# A nanobody against glycine cleavage system H protein, swap by swap

Our target is the glycine cleavage system H protein from unclassified Gammaproteobacteria: MRTLYYTEEHEWVAVDGEKATIGVTDFAQQQLGDIVFIDLPEIGEQLTNDQEAAVIESVKAAGEIKSPIEGEVIAINEMLAETPETINKDPMGDGWCFILRIKDYGEIANLLDEASYKALIQD

Our binder is a nanobody, which starts as: EVQLVESGGGVVQPGGSLRLSCVASRITLSTSVPAWYRQTPGNQRDWLATILPKGDLFYADSVKGRFTVSRDNAKNTVYLQMNSLRPEDTALYYCRDELNDYWGQGTLVTVSS

We number each chain sequentially, without an antibody scheme. Every structure and every shift in binding here comes from computation, not measurement.

The site on the target combines strand residues Thr3, Tyr5, Val15 and Asp16, helical residues Tyr105, Gly106, Ile108, Ala109 and Ser116, and loop residues Gly17, Glu18, Asp104 and Asp113. At the start, the nanobody's CDR2 meets both tyrosines, and its framework Trp47 covers target Gly17, Glu18 and Tyr105. Binder Lys54 and Lys64 form salt bridges with target Asp113 and Asp16, respectively. Each swap is made in the nanobody, on the current lead, meaning the best design so far.

## 1. Phe58His

We begin in CDR2, where Phe58 rests against target Tyr5, Val15 and Tyr105. With histidine there, computed binding goes up, and this mutant becomes the current lead.

His58 still lies against Tyr5 and Val15, and now hydrogen bonds to Tyr5. Elsewhere, binder Thr50 leaves target Tyr105, and binder Asp61 approaches the similarly charged target Asp16. The polar ring probably suits the tyrosine well enough to outweigh those shifts.

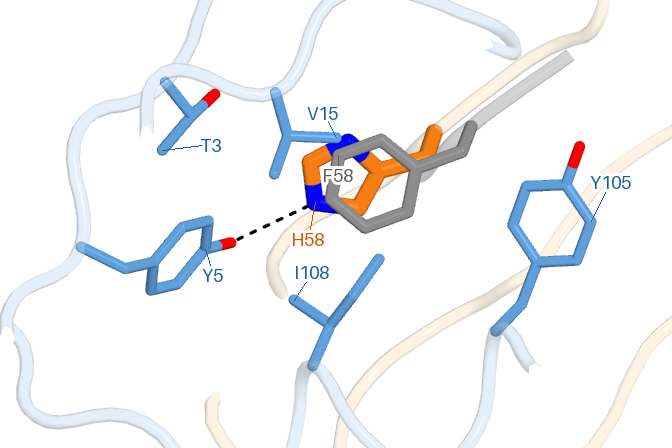
Phe58His, with the old side chain gray, the new one orange, and target residues including Tyr5, Val15 and Tyr105 blue. In every panel, a dashed line is a polar contact in that particular model; some don't hold up in repeat predictions, and the text doesn't count them.

## 2. His58Val

Now valine replaces that histidine, the partner of target Tyr5 and Val15. Predicted affinity is far lower, and the complex cannot be modelled reliably. A short, branched side chain presumably supplies neither the flat surface nor the hydrogen bond.

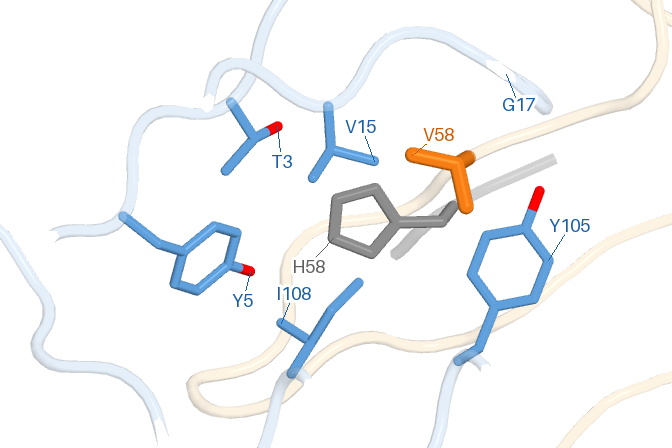
His58Val beside target Tyr5, Val15 and Ile108.

## 3. Glu98Asn

In CDR3, Glu98 leans on target Gly106, near the negative Asp104. Swapping in neutral asparagine is predicted to be deleterious. Asn98 only grazes target Asp104, Tyr105 and Gly106. Lost contact or lost charge could be responsible; this mutant alone cannot separate them.

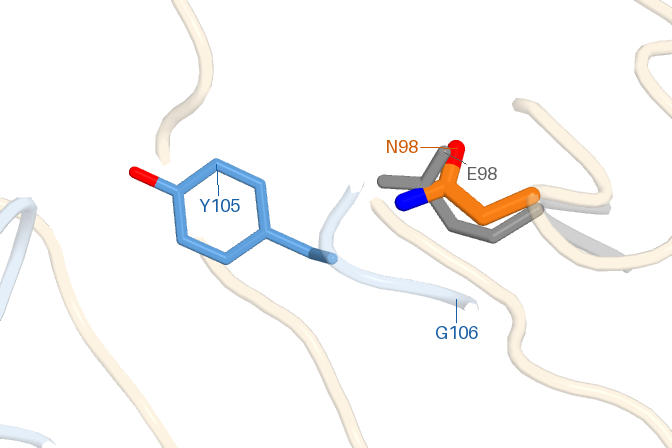
Glu98Asn beside target Tyr105 and Gly106.

## 4. Asp56Glu

Asp56, in CDR2, sits against target Tyr5 and hydrogen bonds to it. Glutamate keeps the charge and adds a methylene. Computed binding goes down sharply, and no dependable pose emerges. The hydrogen bond may need aspartate's shorter reach.

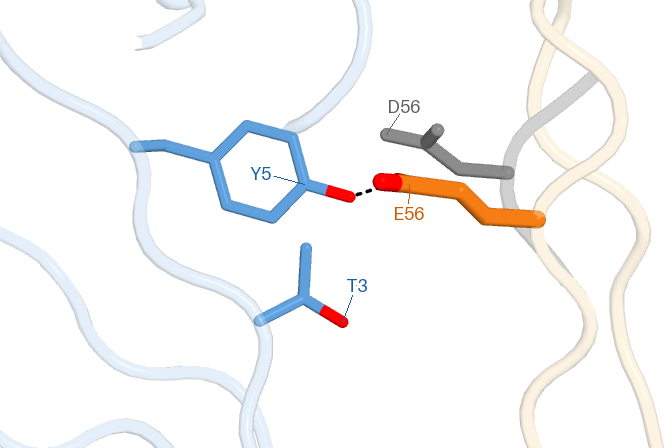
Asp56Glu beside target Thr3 and Tyr5.

## 5. Leu52Gly

Leu52, also in CDR2, nestles against target Tyr5 and Ala109. What if glycine takes its place? The swap is predicted to be strongly deleterious, leaving the nanobody's placement uncertain. Glycine likely empties a hydrophobic contact and may loosen the loop.

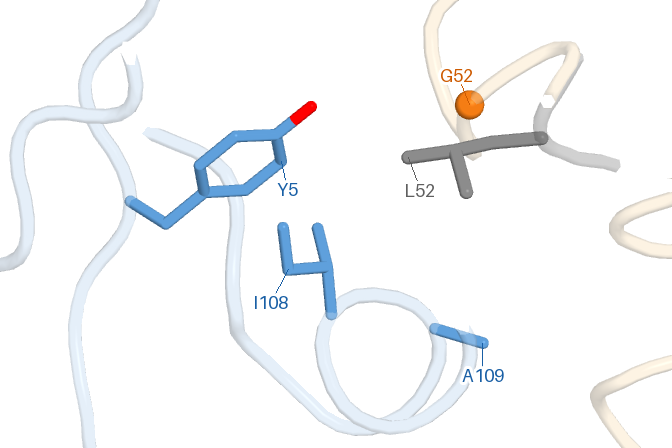
Leu52Gly with target Tyr5, Ile108 and Ala109.

## 6. Val33Gln

Over in CDR1, Val33 lies on target Gly106. With glutamine, predicted affinity is much lower, and there is no clear binding mode. Glycine allows a close approach to the target backbone, where a long polar side chain may not fit.

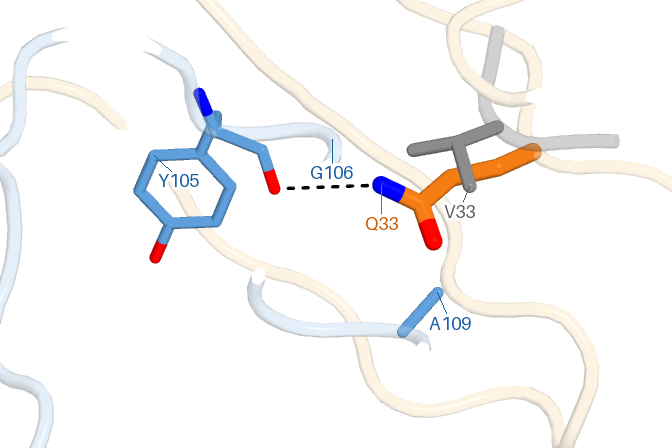
Val33Gln with target Tyr105, Gly106 and Ala109.

## 7. Pro53Ala

Pro53, in CDR2, just brushes target Ala109. When it becomes alanine, computed binding goes down steeply and the pose becomes unreliable. So light a contact hardly explains this; perhaps proline's rigidity holds the loop in shape.

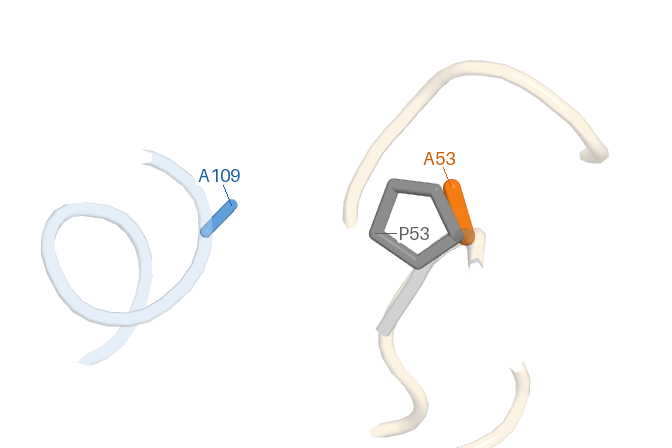
Pro53Ala near target Ala109.

## 8. His58Met

We return to His58, on target Tyr5 and Val15, and try flexible methionine. Predicted affinity is far lower, with no convincing complex. Since phenylalanine and histidine both outperform valine and methionine, an aromatic ring seems to matter more than hydrophobicity.

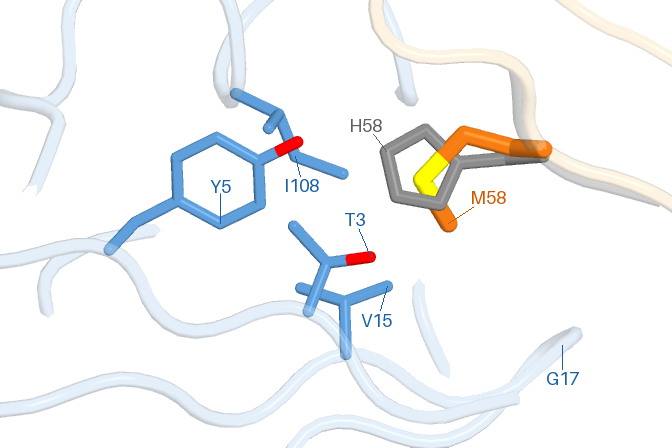
His58Met beside target Tyr5, Val15 and Ile108.

## 9. Tyr59Ile

Next door in CDR2, Tyr59 makes glancing contact with target Gly17. Isoleucine is predicted to be beneficial, so it joins His58 in the current lead. Ile59 touches Gly17 just as lightly, and the contacts don't explain the gain. Its beta-branched side chain might favor the local backbone conformation.

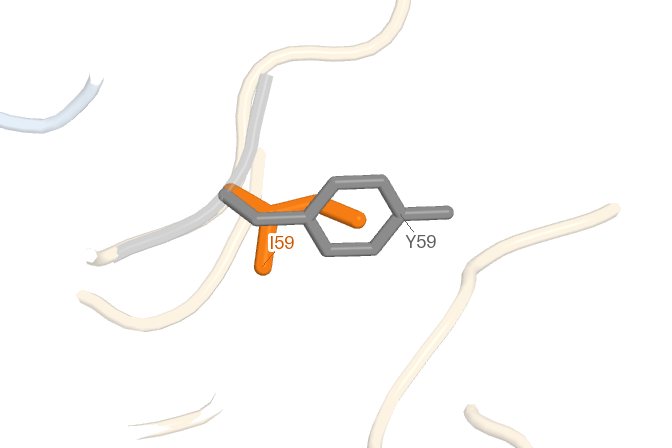
Tyr59Ile, with no target residue close enough to draw.

## 10. Glu98Asp

Glu98 still rests on target Gly106 near Asp104, and this time we shorten it but keep the charge. The swap is predicted to be neutral, so the current lead retains glutamate.

Asp98 only skims target Asp104, Tyr105 and Gly106, while binder His58 picks up target Thr3. Asparagine has equally light contacts yet fares worse, albeit on an earlier lead. That suggests the negative charge is useful, despite the nearby acid.

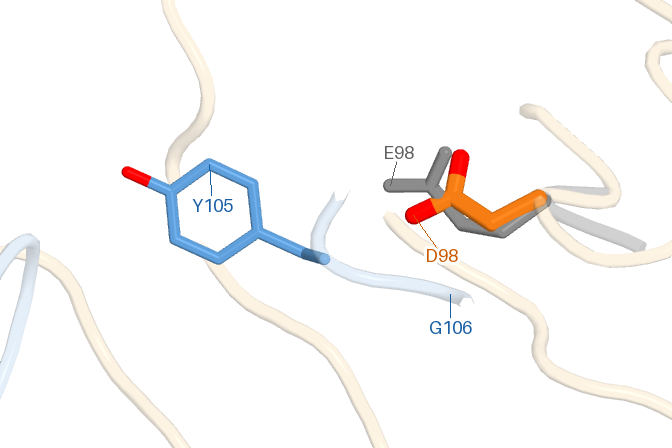
Glu98Asp beside target Tyr105 and Gly106.

## 11. Asp56Glu

With Ile59 in place, glutamate again replaces Asp56, the hydrogen-bond partner of target Tyr5. Once more, predicted affinity is much lower and the pose is uncertain. The apparent need for a short side chain holds in both backgrounds.

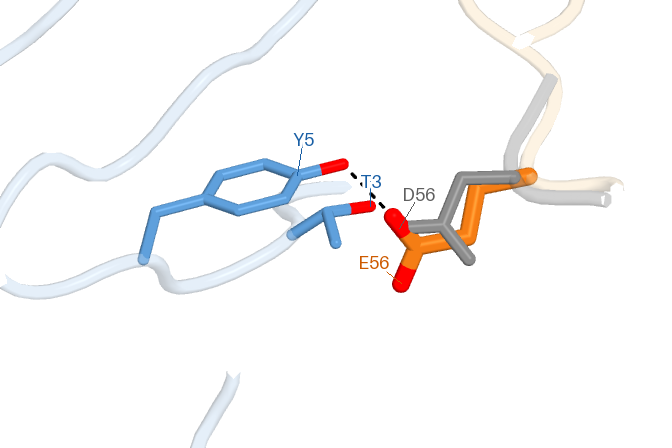
Asp56Glu with target Thr3 and Tyr5.

## 12. Leu52Trp

In the current lead, Leu52 contacts target Tyr5, Ile108 and Ala109. With tryptophan, computed binding goes down a long way, and no trustworthy arrangement is found. The indole is probably too bulky for this hydrophobic patch.

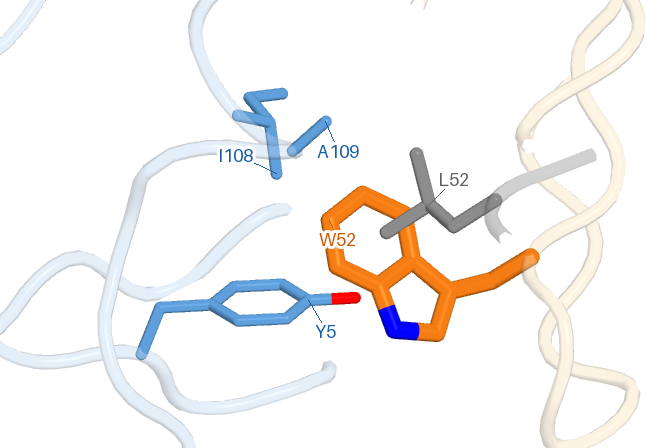
Leu52Trp with target Tyr5, Ile108 and Ala109.

## 13. Asp56Phe

Here Asp56, hydrogen bonded to target Tyr5, gives way to phenylalanine. This is predicted to be highly deleterious. Phe56 settles against target Thr3 and Asp113, but its ring cannot reproduce that hydrogen bond. The new packing appears a poor substitute.

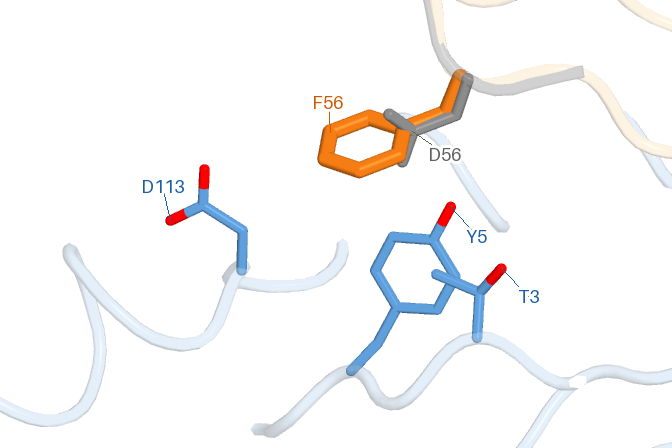
Asp56Phe among target Thr3, Tyr5 and Asp113.

## 14. Val33Tyr

Val33 now only lightly touches target Gly106 and Ala109, and we try tyrosine. Predicted affinity is far lower, without a well-defined complex. As with glutamine, crowding is a plausible cause.

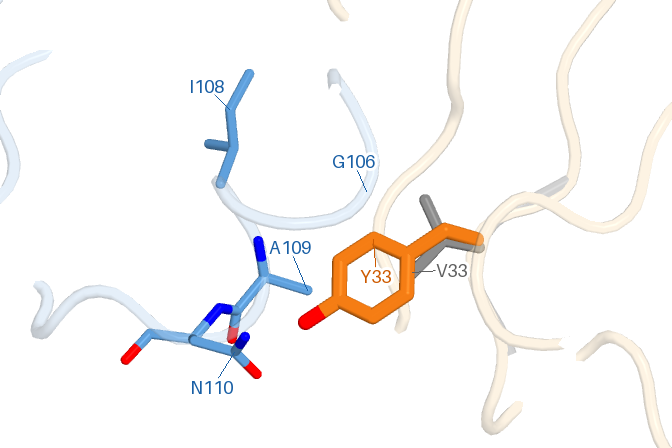
Val33Tyr laid onto the earlier design's pose, near target Gly106, Ile108, Ala109 and Asn110.

## 15. Val33Ile

Isoleucine adds a single carbon to that same valine at the edge of target Gly106 and Ala109. Computed binding goes down sharply. Ile33 presses on both residues, but binder Glu98 loses its contact with Gly106. All three replacements are larger than valine, so space here seems tight.

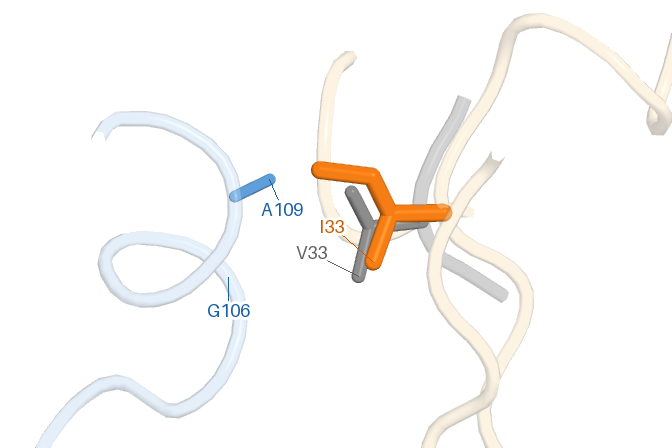
Val33Ile beside target Gly106 and Ala109.

## 16. Leu52Ala

Alanine trims Leu52, which lies across target Tyr5, Ile108 and Ala109, to a methyl group. The swap is predicted to be severely deleterious, and the docking is unresolved. Taken with glycine and tryptophan, this suggests the patch needs a hydrophobic side chain of intermediate size.

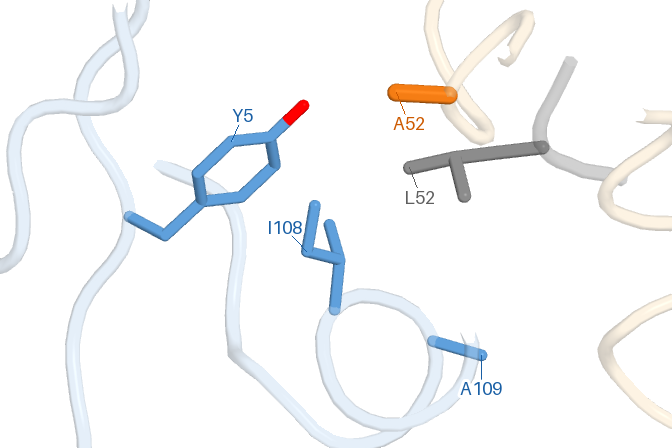
Leu52Ala with target Tyr5, Ile108 and Ala109.

## 17. Leu99Lys

In CDR3, Leu99 scarcely reaches target Gly106. With lysine, predicted affinity is higher, and we keep the swap. Lys99 has no persistent partner on the target, so direct contacts offer no explanation. It may suit a solvent-facing position, or complement the acidic target from a distance.

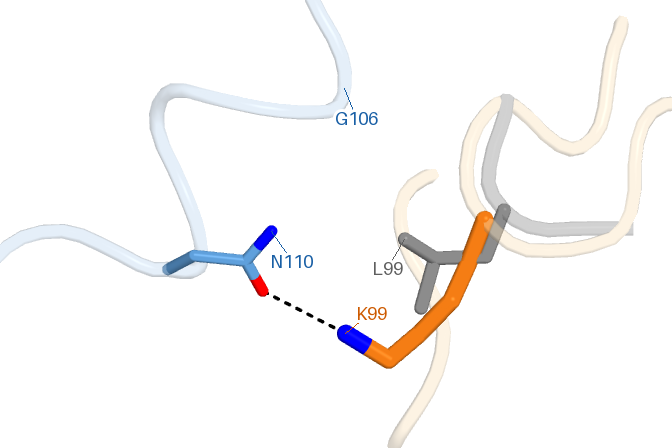
Leu99Lys with target Gly106 and Asn110.

## What this target wants

Our best design carries Phe58His, Tyr59Ile and Leu99Lys: EVQLVESGGGVVQPGGSLRLSCVASRITLSTSVPAWYRQTPGNQRDWLATILPKGDLHIADSVKGRFTVSRDNAKNTVYLQMNSLRPEDTALYYCRDEKNDYWGQGTLVTVSS

Its predicted affinity is far higher than the starting nanobody's, and its interface is modelled with confidence.

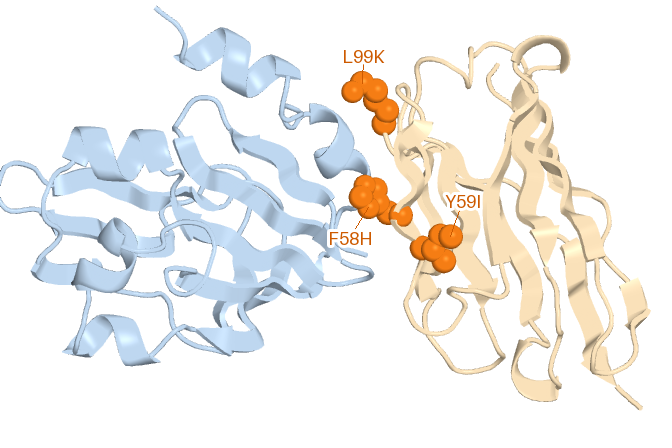
The whole final complex, with the target pale blue, the binder pale orange, and the side chains changed from the start as orange spheres.

The predictions favor an interface built on CDR2 around target Tyr5. Binder position 58 prefers a ring, best of those tried a histidine, which hydrogen bonds to Tyr5 and contacts target Val15 and Ile108. Position 56 prefers aspartate's short reach to the same tyrosine. Position 52 prefers leucine against target Tyr5, Ile108 and Ala109, with Pro53 beside it.

Around that core, binder Trp47 covers target Gly17, Glu18 and Tyr105, binder Lys54 and Lys64 pair with target Asp113 and Asp16, and binder Asp61 makes a backbone hydrogen bond to target Glu18, though no mutant tests these. At the margins, the predictions favor valine at binder position 33, isoleucine at 59, an acid at 98 and lysine at 99.

They argue against enlarging Val33 or Asp56, making Leu52 much smaller or larger, giving up Pro53 or the ring at 58, and neutralizing Glu98 merely because a target acid lies nearby.